# Review of a minibinder for a Cereibacter DUF982 domain-containing protein

Target sequence: MRPKLFEYPYRVIRWSTTGTMIEEVAGAAHFSVALAAFEAALNAWRDEEMTLQQGARIMRKGLRPREAPTADGSARSISEGTD

Starting binder: MNLRALQRIIQRHAPLADALPNSELSDAVWDGFDLVLERQHRNGRPPSRREQRAILRHVRRAARRVRREHGASEEDVREAVRIVERLFRAIDAA

Computed backbone of the complex, before any changes:
């Protein structure tokens, strides 16, 4: 039997500009794992709003804009919120 | 209503849930909020009146367990239930 995926307590969610959920991109049993996934999701989907949630509780919210090139090739434009 | 709008309504009630003096009561209220969001996600609509009553029953039962096991006051149990009722009123008004 294939194991049934259970709803994880911590989820990372992509949101559309119209306020619908595009996708639950990750789930984790532990906050620190979900946080790492959240940070990765911010990099993977630029210009999109992400939330990290414990059920309905928003733990983090962010949008990482598409960056312009810099001399060292990195970007630190991360917007974070806690509720 | 869309899921983001529901999420915003829930966030408006988060301070009330987090202000409860007993953390187990706060957890019971958040379990209720979780069920509301899950219903919207699963069904594409907020909980029906029947589902709202089922969620309230769940929260009330959990809150009474907290009173029995962790010493929460009856006033705080009633407040936990009222917070979820207020959420439903906000959802219905939207």

The 94-residue binder set its first two helices against strands and loops of the DUF982 protein. The site offered nonpolar surface at target Trp15, Met21, Ala56 and Ile58, with charges nearby at target Glu49, Arg57 and Lys61. All structures were computer models, and all binding effects were predicted from them rather than measured.

Each round edited the parent sequence, meaning the best design up to that point. Residues belong to the binder unless marked as the target's.

## The start of helix 1

Round 1 made the edit Arg4→Lys. The arginine lay against target Trp15 and Gly19, shared a backbone hydrogen bond with that glycine and formed a salt bridge with target Glu49, but it also sat near the like charge of target Lys61. Predicted affinity rose, and the edit entered the parent sequence. Lysine kept the favorable contacts without the close approach to target Lys61, which probably eased repulsion.

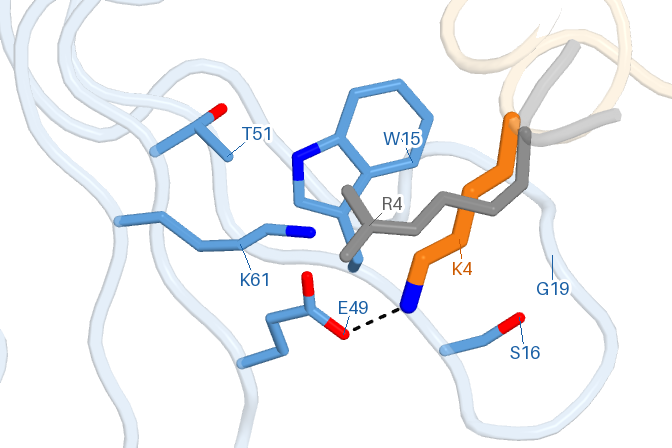
Arg4→Lys beside target Trp15, Glu49 and Lys61, with the old side chain in gray, the new one in orange and target residues in blue. Throughout, dashed lines are the polar contacts of just the one model drawn; the text goes by what most predictions agree on, which may be fewer bonds.

In round 2, Leu3→Tyr replaced a side chain resting on target Trp15 and Met21. The variant was predicted to bind more weakly and was dropped. Tyrosine reached the same partners, but neighboring Asn2 lost its packing against target Gly19, so the larger ring may have shifted the end of the helix.

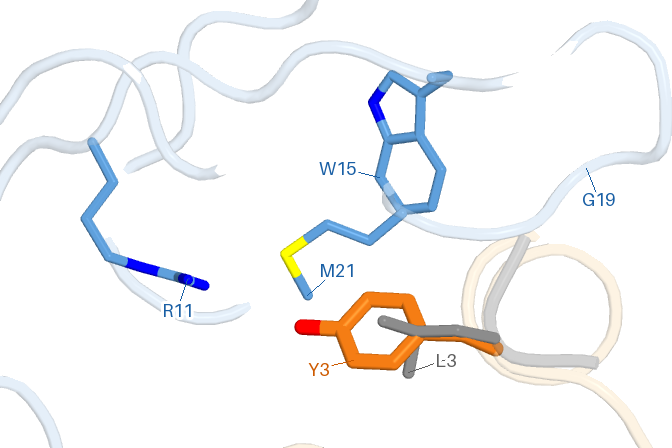
Leu3→Tyr with target Trp15, Gly19 and Met21.

## The two helices around target Ala56 and Arg57

Round 3 tried Trp30→Phe + Asp31→Asn on helix 2. Trp30 covered target Ala56 and Arg57, while Asp31 had no consistent partner. The pair was predicted to destabilize the complex severely and was rejected. The binder could not be placed reliably, leaving its new contacts unknown. A smaller ring might have covered the patch less well, though the lost negative charge could also have mattered.

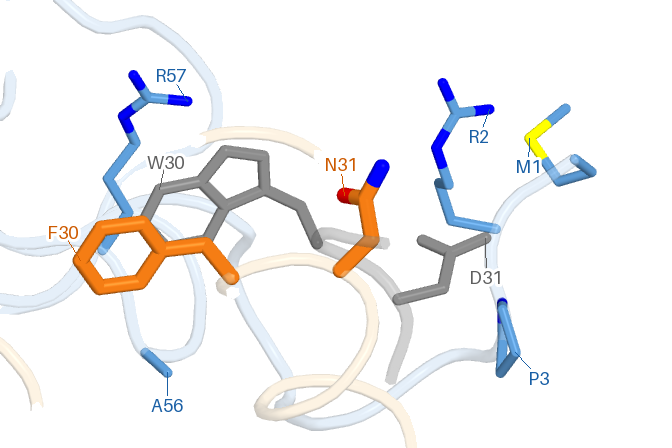
Trp30→Phe + Asp31→Asn with target Arg2, Ala56 and Arg57.

Round 4 combined Lys4→Gly + Phe33→Ile. Lys4 engaged target Trp15, Gly19 and Glu49, whereas Phe33 only grazed target Ala56. Predicted affinity fell sharply, and the parent sequence stood. No dependable binding arrangement emerged. Glycine cannot form the salt bridge and tends to loosen helices, while isoleucine may have disturbed the binder's own packing.

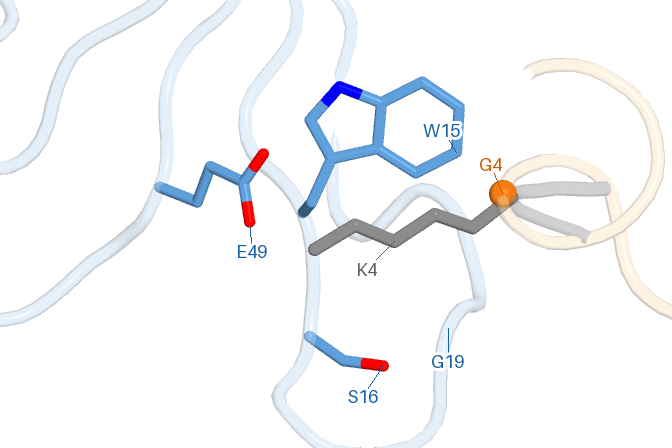
Lys4→Gly, overlaid on the earlier design's pose, with target Trp15, Gly19 and Glu49.

Asp18→Asn, in round 5, neutralized the helix 1 residue that formed a salt bridge with target Arg57. It was predicted to destabilize the complex, so Asp18 stayed. Asparagine made no lasting contact, and Asp27 paired with target Arg57 instead. That substitute bridge apparently did not make up for the original.

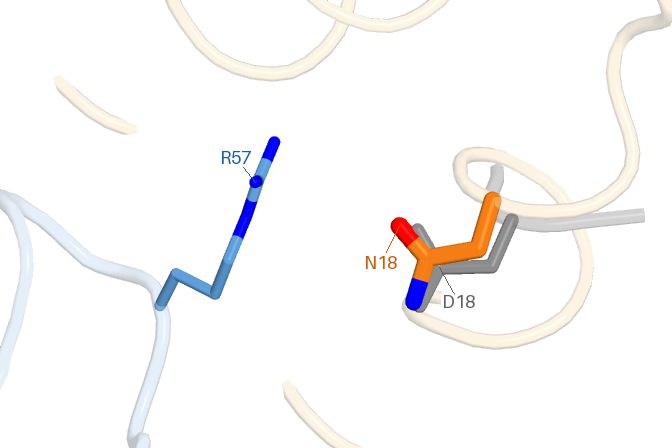
Asp18→Asn and target Arg57.

Round 6 introduced Ile10→Trp + Leu35→Val. Ile10 touched target Ala56, and Leu35 had no regular target contact at this stage. The variant was predicted to bind far more weakly and was discarded. Its position on the target was uncertain. Tryptophan may have been too bulky beside target Ala56, but valine, a poorer helix former than leucine, could share the blame.

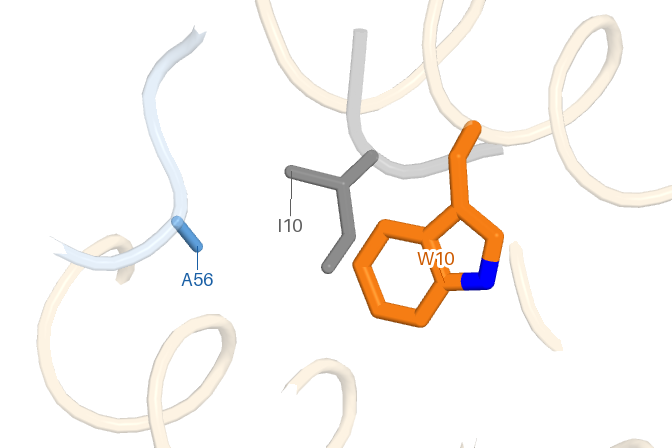
Ile10→Trp next to target Ala56.

Round 7 paired Pro15→Glu + Trp30→Phe, changing a helix 1 proline with no settled target partner and the ring over target Ala56 and Arg57. Predicted affinity fell steeply, and neither edit was kept. The model gave no trustworthy interface. A second large loss involving Phe30 cast suspicion on the smaller ring, although that edit was never tested alone.

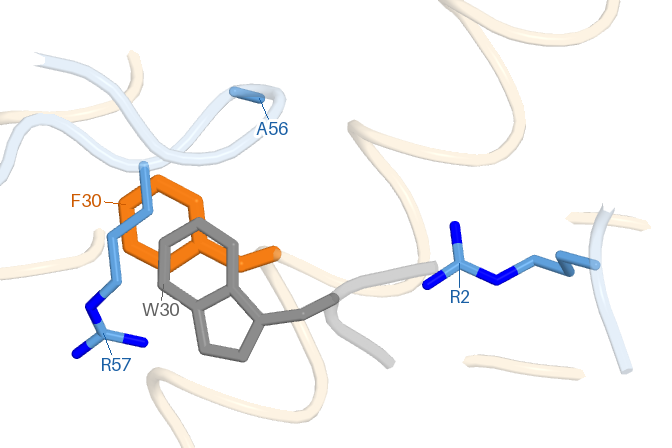
Trp30→Phe with target Arg2, Ala56 and Arg57.

In round 8, Phe33→Ile + Leu35→His altered two helix 2 residues whose only target contact was the light touch of Phe33 on target Ala56. The edits were predicted to destabilize the complex greatly and were set aside. No clear placement resulted, and the old contacts did not explain so large a loss. One possibility was that these residues helped hold the helices in shape.

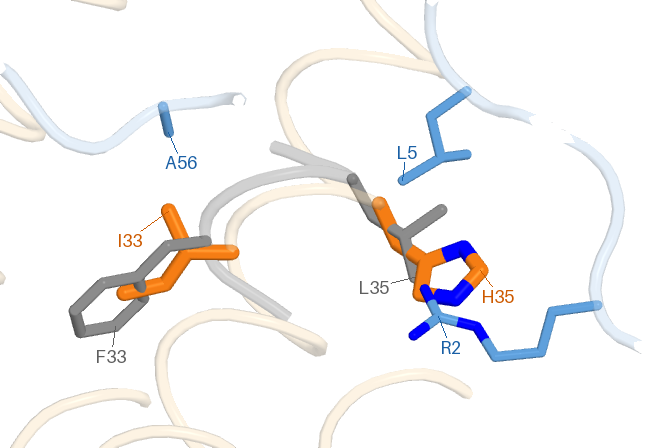
Phe33→Ile + Leu35→His with target Arg2, Leu5 and Ala56.

Round 9 tested Gln7→Val + Trp30→Glu. Gln7 hydrogen-bonded to target Gln53 and the backbone of target Ala56 and leaned on target Ile58, while Trp30 lay over target Ala56 and Arg57. Predicted binding was much weaker, leaving the parent sequence unchanged. The new interface was too uncertain to read. Valine's side chain cannot make those hydrogen bonds and glutamate lacks a broad nonpolar face, so either could have contributed.

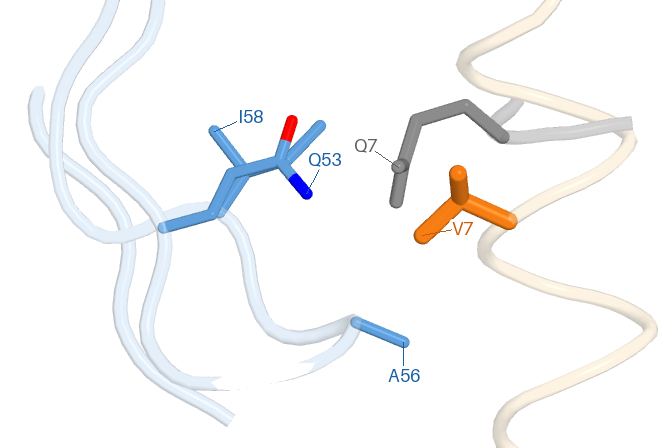
Gln7→Val with target Gln53, Ala56 and Ile58.

## Helix 1 and its surroundings

Round 10 made the edits Gln11→Glu + Asp27→Ser. Gln11 rested against target Ile58, and Asp27, on helix 2, had no persistent contact. The variant was predicted to bind more tightly and became the parent sequence. Glu11 still touched target Ile58 and Ser27 found no partner, so the contacts did not account for the gain. A negative charge in the vicinity of target Lys61 may have helped, but the two edits were not separated.

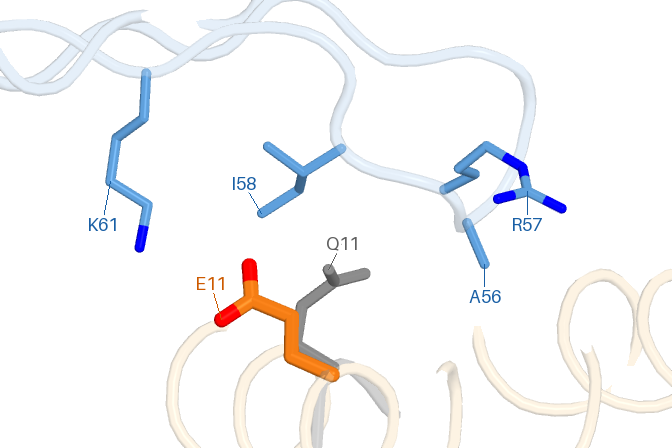
Gln11→Glu with target Arg57, Ile58 and Lys61.

Round 11 brought Asn2→Tyr + Trp30→Gln. Asn2, in the loop before helix 1, hydrogen-bonded to the backbone of target Thr18 and touched target Gly19, and Trp30 still covered target Ala56 and Arg57. Predicted affinity fell a long way, and both edits were dropped. No credible bound structure was obtained. Losing the loop hydrogen bond, the aromatic cover or both was a plausible cause.

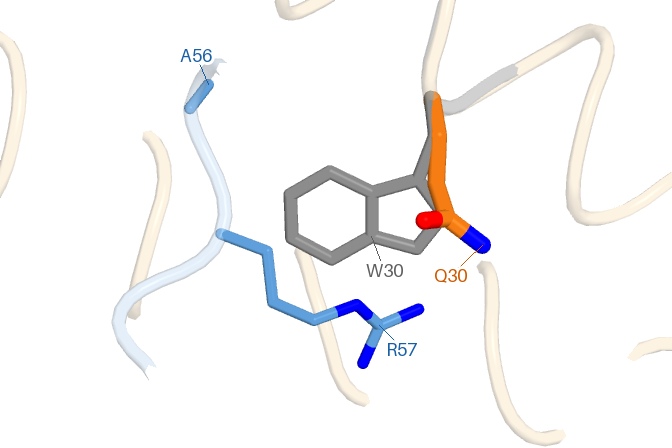
Trp30→Gln, superimposed on the earlier design's pose, with target Ala56 and Arg57.

In round 12, Lys4→Arg restored the starting residue where lysine had contacted target Trp15, Gly19 and Glu49. The reversal was predicted to destabilize the complex, so the parent sequence retained lysine. Arginine added packing against target Glu49, and Arg8 gained a salt bridge to that residue. However, Arg4 again approached target Lys61, and Glu38 lost a contact with target Phe6. As in round 1, charge repulsion seemed to count against arginine.

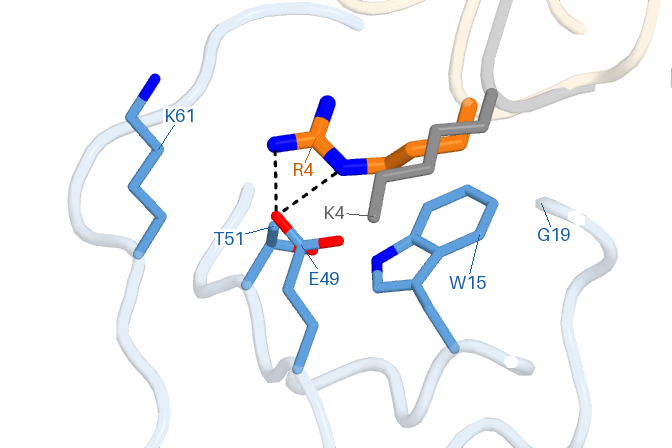
Lys4→Arg with target Trp15, Glu49 and Lys61.

Round 13 tried Gln7→Leu on its own, replacing the side chain that hydrogen-bonded to target Gln53 and Ala56 and touched target Ile58. Predicted affinity rose sharply, and Leu7 was carried forward. Leucine nestled among target Trp15, Gln53, Ala56 and Ile58. Elsewhere, target Glu49 gained packing from Lys4 and a salt bridge from Arg8, while Asp34 lost a bridge to target Arg2 and Glu38 left target Phe6. Filling this largely nonpolar hollow was probably worth more than glutamine's hydrogen bonds, which came at the cost of stripping water from an amide.

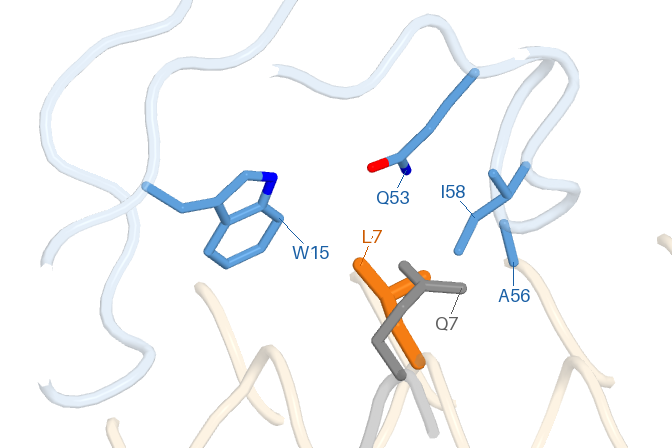
Gln7→Leu among target Trp15, Gln53, Ala56 and Ile58.

## Helix 4, outside the contact face

Glu75→Arg, in round 14, reversed a charge that had no stable contact with the target. Predicted affinity stayed about level, and the edit was not adopted. Arg75 likewise found no partner. The bridge from Arg8 to target Glu49 disappeared, suggesting that it contributed little.

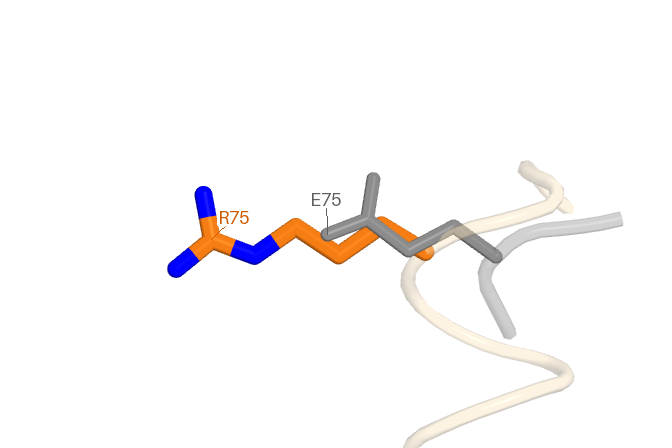
Glu75→Arg, with no target residue near enough to be drawn.

## The patch around target Trp15

Round 15 combined Leu3→Glu + Lys4→Arg. Leu3 lay on target Trp15 and Met21, and Lys4 met target Trp15, Gly19 and Glu49. Together the edits were predicted to stabilize the complex, and both joined the parent sequence. Glu3 stayed against target Trp15, gave up target Met21 and gained a backbone-to-backbone hydrogen bond with target Gly19. Arg4 kept lysine's contacts and again sat near target Lys61. Since arginine had been the poorer choice alone, the new hydrogen bond or the adjacent negative charge may have offset its cost, but Glu3 was never tested separately.

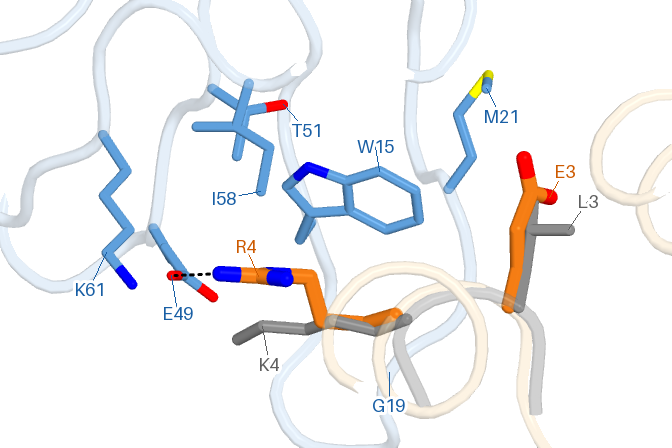
Leu3→Glu + Lys4→Arg with target Trp15, Gly19, Met21, Glu49 and Lys61.

Round 16 applied Glu3→Ile + Leu7→Ala. Glu3 contacted target Trp15 and Gly19, and Leu7 sat among target Trp15, Gln53, Ala56 and Ile58. The variant was predicted to bind much more weakly and was not kept. Its placement could not be trusted. Alanine probably left the hollow underfilled, though the change at position 3 may have added to the loss.

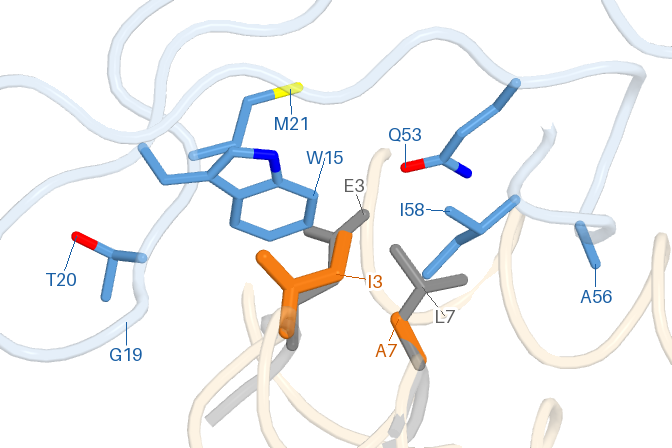
Glu3→Ile + Leu7→Ala with target Trp15, Gly19, Gln53, Ala56 and Ile58.

## The whole interface

The best design came from round 15: MNERALLRIIERHAPLADALPNSELSSAVWDGFDLVLERQHRNGRPPSRREQRAILRHVRRAARRVRREHGASEEDVREAVRIVERLFRAIDAA

It differed from the start by Leu3→Glu + Gln7→Leu + Gln11→Glu + Asp27→Ser and was predicted to bind far more tightly. In its confidently modelled interface, Glu11 formed a salt bridge with target Lys61, Asp31 touched target Arg2, and Leu35 and Glu38 met target Leu5.

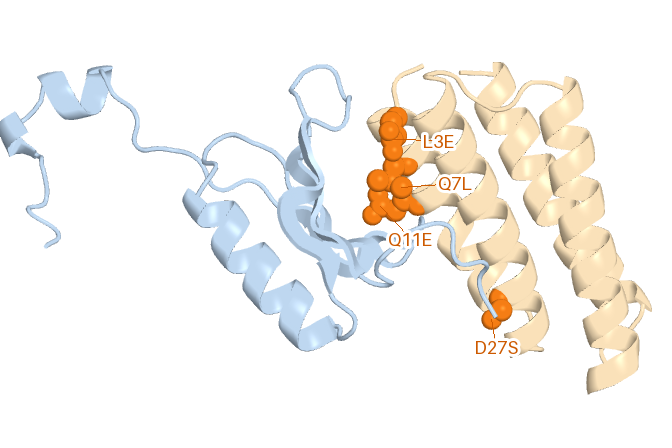
The final complex, with the target in pale blue, the binder in pale orange and side chains that differ from the start as orange spheres.

The predictions most clearly favored a leucine-sized nonpolar side chain at position 7, between target Trp15, Ala56 and Ile58. They also favored an acid at position 18 for target Arg57, and every retained design had a base at position 4 for target Glu49. Lysine was preferred there beside Leu3, while arginine came back only together with Glu3. Glu11 with Ser27 was likewise favored as a pair.

The predictions argued against tyrosine at position 3 and against neutralizing Asp18. They also supported keeping Trp30 over target Ala56 and Arg57, preserving Phe33, and avoiding bulk at position 10 or small side chains at positions 4 and 7, although those cautions all rested on paired edits.